# Design review of a minibinder against a DUF992 domain-containing protein

The target was a DUF992 domain-containing protein from Hyphomicrobiales.

Target sequence: MNWLRIAAVAVLSGCAFPAAAKDAVSCGGAAMLGGAQLNCSHVEAKAPPQFCSFSWALHMATGDQKIVEGSFLLPPGAANVQVYQGGGFDRAMSDPIVICRGTK

Starting binder: HETFEEIFFAIHREWEERARALGVRKVSMAASRDDPDEPPYMFFILGEAPPLSPENERRLREAAEEVTREFRRKLAER

In silico complex, binder last:
């Protein structure tokens, strides 16, 4: 999943790329030799801060599979925030699963 | 008995307050784990921030460390 170029535009001004109407958070994951990272943006300036949980299946360079999990809170307008970084992975086994909700 | 989410929000609020006192108005926090039986690793993220002095960068690092200790203490008390 390619996430890179849209996040920066959405933060700065009037990104024309429509996120799904129901999603305030857009994430992209990259996993390659040496590591994995997950970057997320809160693309809805009028939505409340988003509390998110993620689960991501990654393949270790050793041959093992590992599920990494986490939680993060993104304020409106946050762009390209690295919410996870880890080493020892050589590829992703799936896209990250990210579930978010608005906070009060 | 606080839930993980309640602890997370309390810790995030403290992190945000500490960052704001040092001139950073937009912050994020993430907690992740490779092993559900281990304490989570913490990531402290600064949003749009002006250039920070070396002293303020040091103070933010110290605040993040203190907040991490408090987070882990609260999780252990569950």
């Amino acid at each position: 999943m390619n996430w890179l170029r849209i996040a920066a535009v959405a933060v700065l001004s009037g990104c024309a790329f429509p996120a799904a109407a129901k999603d305030a958070v857009s994430c992209g994951g990259a996993a390659m030799l040496g590591g994995a990272q997950l970057n997320c943006s809160h693309v809805e300036a009028k939505a409340p801060p988003q509390f998110c949980s993620f689960s991501w299946a990654l393949h270790m360079a050793t041959g093992d599979q590992k599920i990494v999990e986490g939680s993060f809170l993104l304020p409106p307008g946050a762009a390209n925030v690295q919410v996870y970084q880890g080493g020892g992975f050589d590829r992703a086994m799936s896209d990250p699963i990210v579930i978010c909700r608005g906070t009060k | 008995h606080e839930t993980f989410e309640e602890i997370f929000f309390a810790i995030h609020r403290e992190w945000e307050e500490r960052a704001r006192a040092l001139g950073v108005r937009k912050v994020s926090m993430a907690a992740s784990r490779d092993d559900p039986d281990e304490p989570p690793y913490m990531f402290f993220i600064l949003g749009e921030a002006p250039p920070l002095s070396p002293e303020n960068e040091r103070r933010l690092r110290e605040a993040a460390e203190e907040v991490t200790r408090e987070f882990r203490r609260k999780l252990a008390e569950r």

All structures and binding effects described here were predicted by computation, and none was measured.

## Histidine 12 to arginine and alanine 31 to tyrosine

The starting binder served as the first template. Its His12, in the first helix, lay against target Leu73, and Ala31, in the first strand, shared a backbone hydrogen bond with target Ser71. The short version for this pair of swaps: likely much worse binding.

The mutant could not be placed reliably on the target. A bulky tyrosine may have disrupted the strand pairing, although the arginine could also have been responsible.

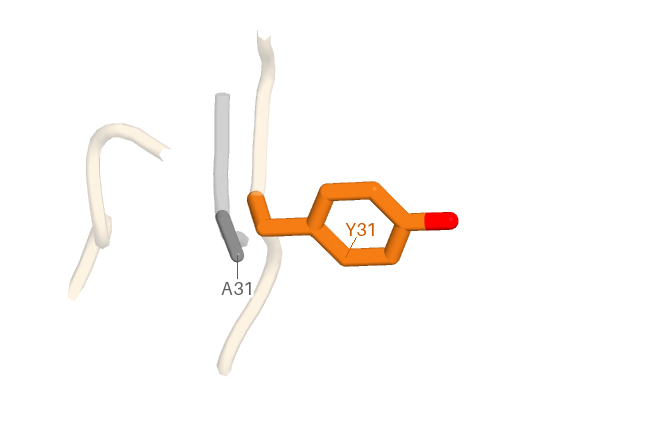
Alanine 31 to tyrosine, with the old binder overlaid on the new pose, the old side chain gray and the new one orange; target residues, otherwise blue, are too distant to appear. These views use one predicted model apiece and draw its polar contacts as dashes; a bond that most other predictions lack is treated as absent in the text.

## Glutamate 5 to asparagine and alanine 31 to methionine

In the binder's first helix, Glu5 touched target Phe51 and formed a salt bridge with target Arg101, while binder Ala31 paired with the target's Ser71 backbone. The predicted verdict on these swaps was greatly reduced binding.

No dependable complex emerged. Losing the charge or crowding the paired strands could each explain this.

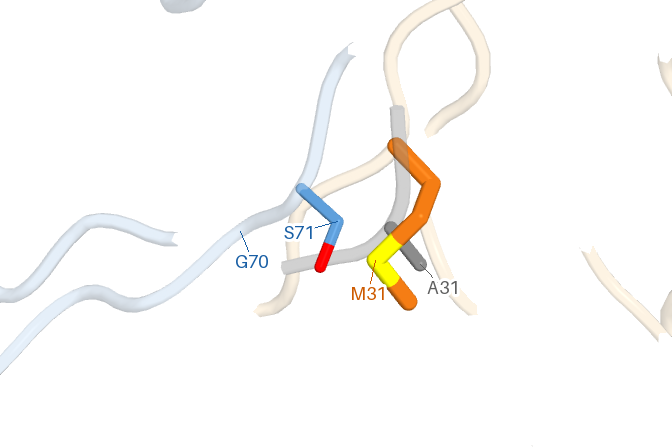
Alanine 31 to methionine, with target Gly70 and Ser71.

## Glutamate 5 to methionine

This mutant changed only binder Glu5, the partner of target Phe51 and Arg101. From what the model said, methionine likely diminished binding sharply.

The binder's placement became uncertain. Methionine can lie against an aromatic ring but cannot form a salt bridge, which suggested that the charge mattered.

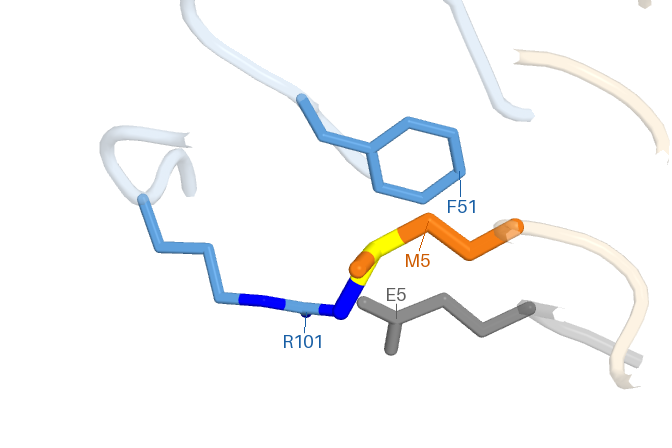
Glutamate 5 to methionine, with target Phe51 and Arg101.

## Glutamate 5 to phenylalanine

An aromatic ring replaced the same binder glutamate beside target Phe51 and Arg101. On a quick pass, the swap seemed to hurt predicted binding badly.

Again the model settled on no trustworthy arrangement. With both hydrophobic replacements faring poorly, nonpolar surface appeared to be no substitute for the salt bridge.

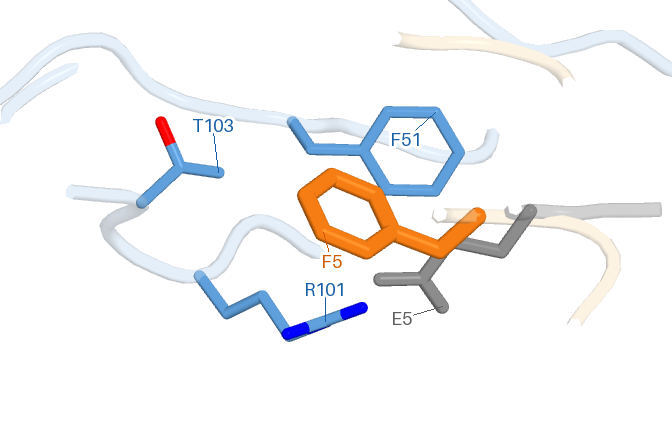
Glutamate 5 to phenylalanine, with target Phe51, Arg101 and Thr103.

## Aspartate 34 to tyrosine

Binder Asp34, in the loop after the first strand, rested against target Lys66 and formed a salt bridge with it. I'd call tyrosine here a predicted loser for binding the target.

Its contacts could not be read with confidence. The loop may have needed an acid near that lysine, or lacked room for a ring.

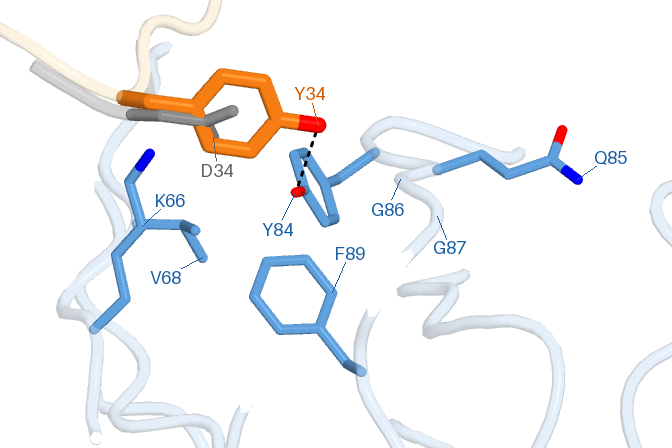
Aspartate 34 to tyrosine, with target residues including Lys66, Val68, Tyr84 and Phe89.

## Arginine 33 to valine

Arg33, in the binder's first strand, made a backbone hydrogen bond with target Glu69. The short version for valine: likely worse binding.

That bond survived, but the binder shifted. Its Asp34 stopped resting against target Lys66 and instead touched and hydrogen-bonded to target Tyr84. Arginine may have supplied a general attraction to the acidic Glu69, although no salt bridge was modelled between them.

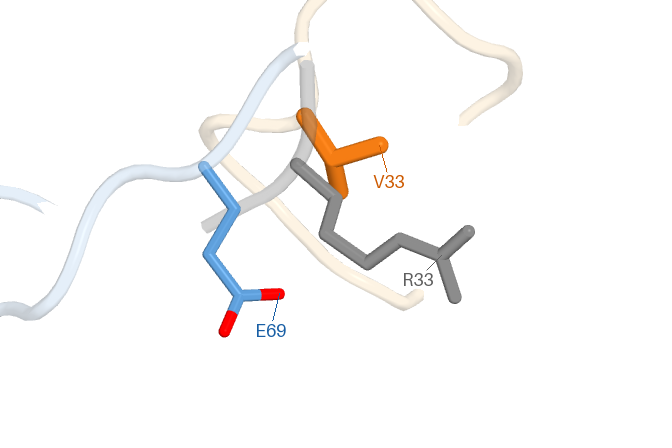
Arginine 33 to valine, with target Glu69.

## Alanine 30 to serine and arginine 33 to isoleucine

Both swaps fell in the binder's first strand, where Ala30 nestled against target Phe72 and Val83 and Arg33 paired with target Glu69. The computed verdict was reduced binding.

The resulting complex was too uncertain to interpret. A hydroxyl in a nonpolar patch and the loss of arginine's charge were both plausible costs.

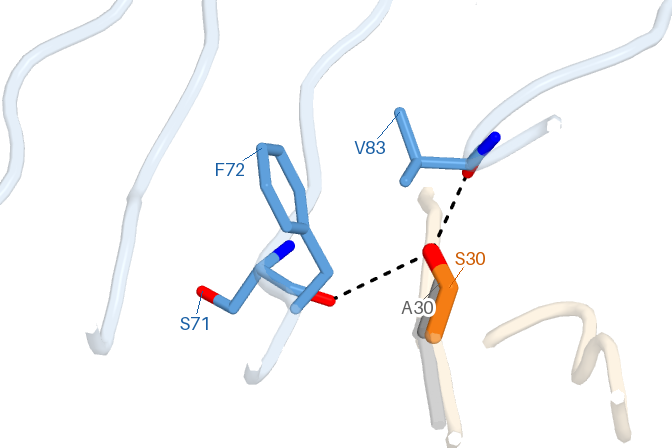
Alanine 30 to serine, with target Ser71, Phe72 and Val83.

## Phenylalanine 9 to tryptophan

Phe9, in the binder's first helix, contacted target Phe51, Leu73 and Thr103. According to the model, tryptophan likely diminished binding.

No reliable binding mode was found. The larger double ring may have fitted poorly in a space that suited phenylalanine.

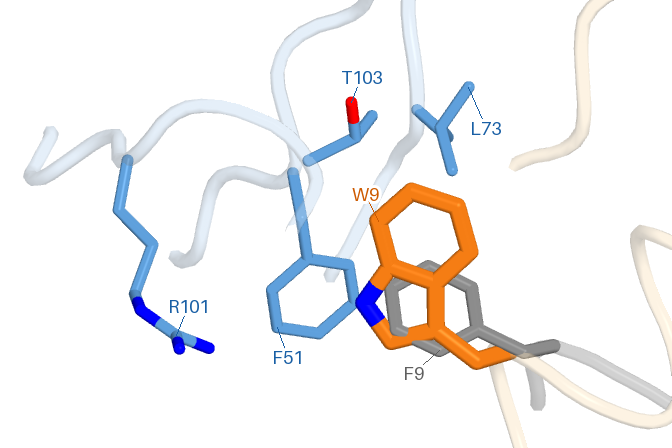
Phenylalanine 9 to tryptophan, with target Phe51, Leu73, Arg101 and Thr103.

## Methionine 29 to valine

Met29, in the binder's first strand, was linked backbone to backbone with target Leu73. At a quick look, valine seemed to hurt modelled binding.

The link remained, but binder Phe8 lost touch with Leu73, and binder Asp34 traded its packing against target Lys66 for a hydrogen bond to target Tyr84. The branched side chain may have acted indirectly, altering how the binder's helix sat over its strand.

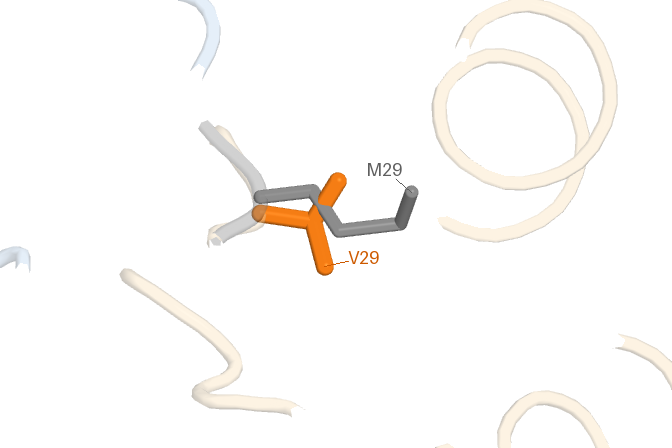
Methionine 29 to valine, with no target residue near enough to show.

## Serine 32 to alanine

Ser32, in the binder's first strand, sat against target Phe54 and Tyr84. I'd call alanine a predicted winner for binding the target, and this mutant became the template.

Ala32 kept only the Tyr84 contact, so added contacts did not explain the gain. Removing a hydroxyl probably made the position cheaper to bury among aromatic rings.

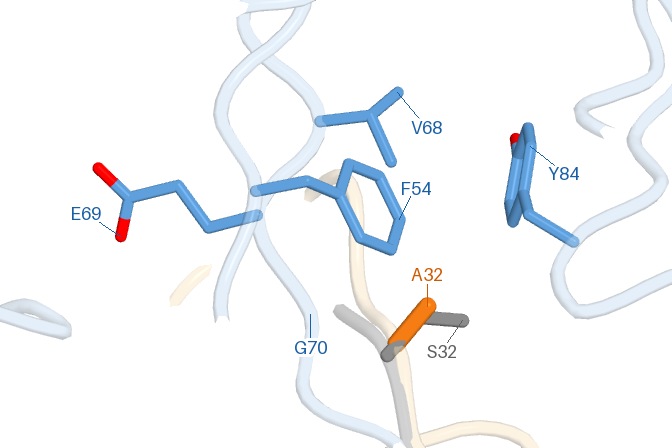
Serine 32 to alanine, with target Phe54, Val68, Glu69, Gly70 and Tyr84.

## Alanine 32 to histidine and arginine 33 to methionine

In the new template, Ala32 touched target Tyr84, and its neighbour Arg33 paired with target Glu69. The short version for swapping both: likely far worse binding.

The model could not position this mutant convincingly. Histidine may have been too large or polar for the site, but the arginine was lost too, so the cause stayed unresolved.

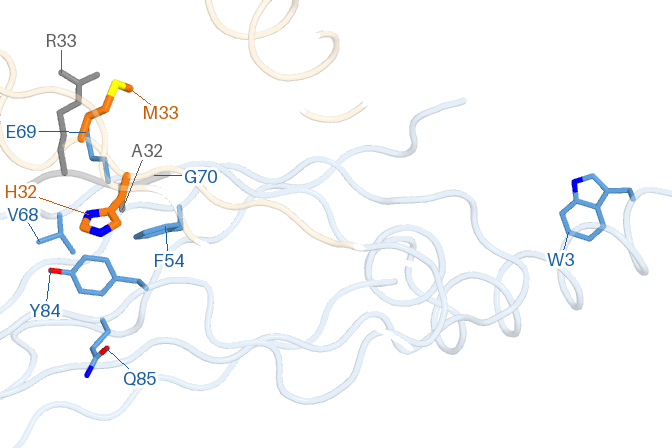
Alanine 32 to histidine and arginine 33 to methionine, with target residues including Phe54, Glu69 and Tyr84.

## Phenylalanine 8 to asparagine

From the binder's first helix, Phe8 reached target Phe51, Ser71, Phe72 and Leu73. The verdict on asparagine was a steep fall in predicted binding.

The complex was no longer well defined. A small polar amide presumably could not cover the largely hydrophobic surface beneath the ring.

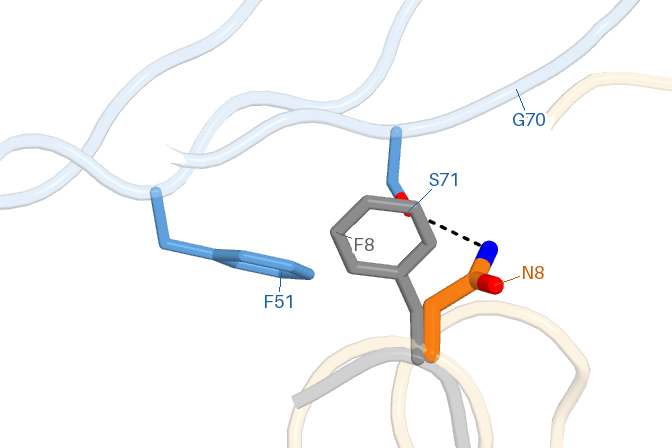
Phenylalanine 8 to asparagine, with the old binder overlaid on the new pose beside target Phe51, Gly70 and Ser71.

## Phenylalanine 9 to tyrosine and arginine 33 to phenylalanine

The template's Phe9 lay against target Phe51, Leu73 and Thr103, and its Arg33 bonded to the backbone of target Glu69. From what the model said, these swaps likely diminished binding greatly.

Both new residues kept those contacts, while binder Lys26 lost a hydrogen bond to the backbone of target Pro76. That hardly explained so large a drop; a buried hydroxyl or the missing positive charge may have contributed.

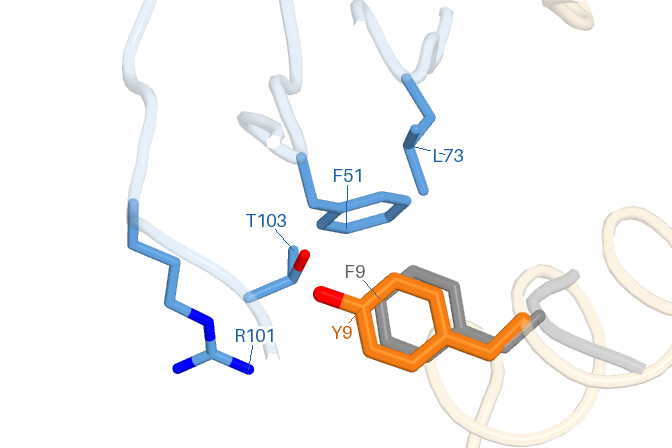
Phenylalanine 9 to tyrosine, with target Phe51, Leu73, Arg101 and Thr103.

## Arginine 33 to glutamate

This swap reversed the charge of binder Arg33, the backbone partner of target Glu69. Quick pass on glutamate: it seemed to hurt predicted binding severely.

The pairing held, and binder Asp34 even gained a backbone hydrogen bond to target Lys66. Repulsion from Glu69 was a plausible cause, consistent with the milder penalty for neutral valine on the earlier template.

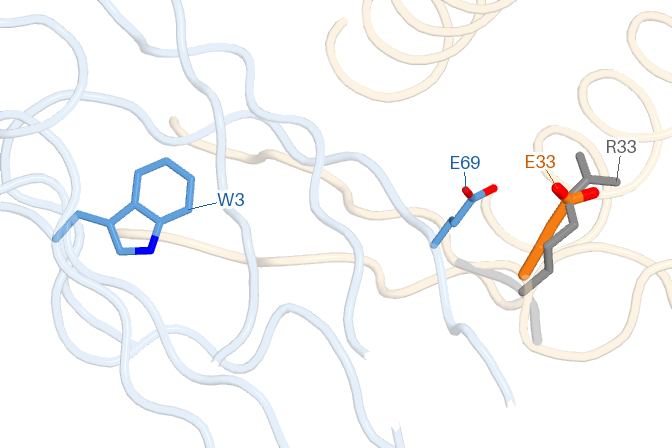
Arginine 33 to glutamate, with target Trp3 and Glu69.

## Tyrosine 41 to lysine

Tyr41, in the binder's second strand, had no consistent contact with the target. I'd call lysine a big winner for predicted binding, and it joined Ala32 in the template.

Lys41 only grazed target Gln85 and Gly86. Binder Asp34, however, gained a backbone hydrogen bond to target Lys66, plus packing and a hydrogen bond with target Tyr84. Similar contacts had appeared in poorer mutants, so they were unlikely to be the whole explanation. Exchanging a rigid ring for a flexible chain may have let this end of the binder settle more comfortably.

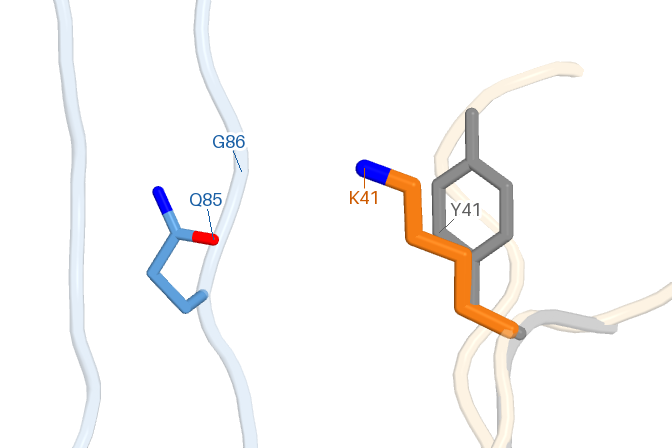
Tyrosine 41 to lysine, with target Gln85 and Gly86.

## Aspartate 34 to glutamate and glycine 47 to leucine

The template's loop residue Asp34 now touched target Val68 and Tyr84, with a hydrogen bond to Tyr84 and a backbone one to target Lys66. Gly47, in its second strand, made no lasting target contact. The predicted verdict on the pair was improved binding, and both swaps entered the template.

Glu34 kept the Val68 and Tyr84 interactions but lost the Lys66 bond, while Leu47 reached target Pro75 and Ala78. The added hydrophobic contact offered a plausible reason, but neither swap was tested alone.

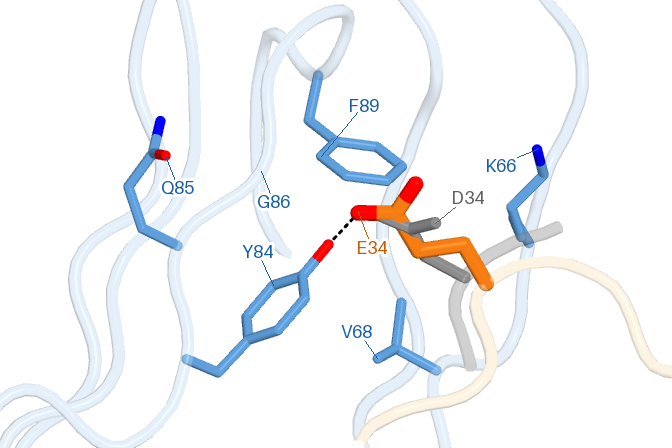
Aspartate 34 to glutamate, with target residues including Lys66, Val68 and Tyr84.

## Alanine 32 to threonine and leucine 47 to methionine

Binder Ala32 rested against target Tyr84, and binder Leu47 against target Pro75 and Ala78. The short version for these swaps: likely worse binding.

Both replacements retained those partners, and Thr32 added target Phe54 and Gly70. As with serine, a hydroxyl near the aromatic rings may have cost more than it gained, though methionine's flexibility could also have mattered.

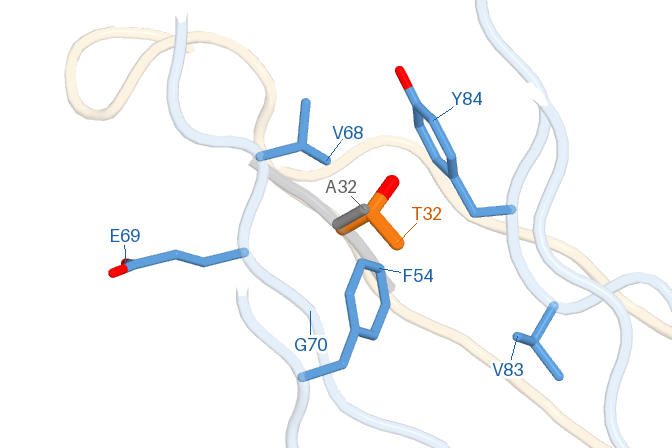
Alanine 32 to threonine, with target residues including Phe54, Gly70 and Tyr84.

## Lysine 26 to leucine and isoleucine 45 to phenylalanine

Lys26, in the binder's first strand, touched target Pro75 and hydrogen-bonded to the backbone of target Pro76. Ile45, in its second strand, met target Val81. The computed verdict was essentially unchanged binding, so the template stood.

Leu26 kept only the Pro75 contact, while Phe45 spread across target Val81, Gln82 and Val83. Binder Phe43 lost Val83, and binder Leu47 lost target Ala78. The gains and losses may have roughly cancelled.

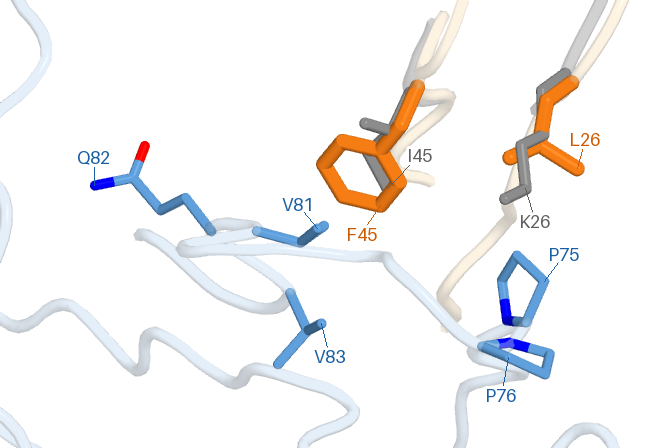
Isoleucine 45 to phenylalanine and lysine 26 to leucine, with target Pro75, Pro76, Val81, Gln82 and Val83.

## The final design and what the target favors

The best design carried serine 32 to alanine, aspartate 34 to glutamate, tyrosine 41 to lysine and glycine 47 to leucine. It was predicted to bind far better than the start, with a confidently modelled interface.

Final binder: HETFEEIFFAIHREWEERARALGVRKVSMAAAREDPDEPPKMFFILLEAPPLSPENERRLREAAEEVTREFRRKLAER

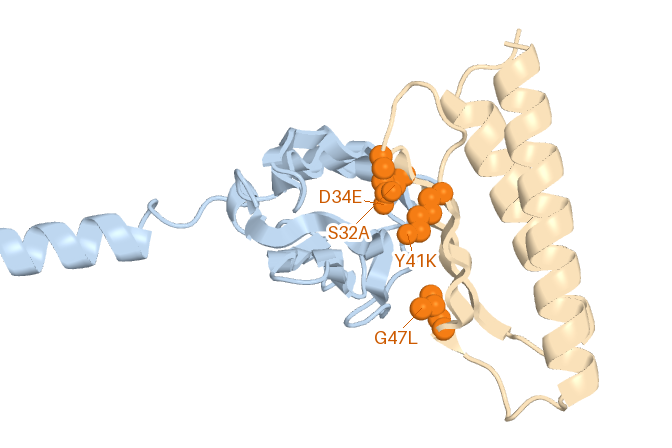
The final complex, with the target pale blue, the binder pale orange and the side chains changed from the start as orange spheres.

The predictions favored a binder strand whose residues 29, 31 and 33 paired through the backbone with target Leu73, Ser71 and Glu69, beside a helix covering the target's Phe51 patch. On that helix they preferred phenylalanine at 8 and 9, and glutamate at 5 facing target Arg101. Along the strand they preferred methionine at 29, a small nonpolar residue at 32 and arginine at 33. Alanine looked safest at 30 and 31, although both were changed only in double mutants.

Beyond the strand, the predictions favored an acid at binder position 34 near target Tyr84, and especially lysine at 41, which hydrogen-bonded to the backbone of target Gln85 in the final model. Leucine at 47, against target Pro75 and Ala78, was favored in combination with Glu34. Binder positions 26 and 45 tolerated a joint change.

The predictions argued against removing the charge at 5, reversing it at 33, making 8 small and polar, or enlarging the ring at 9. More tentatively, they argued against bulk or hydroxyl groups from 30 to 32, even where these added contacts.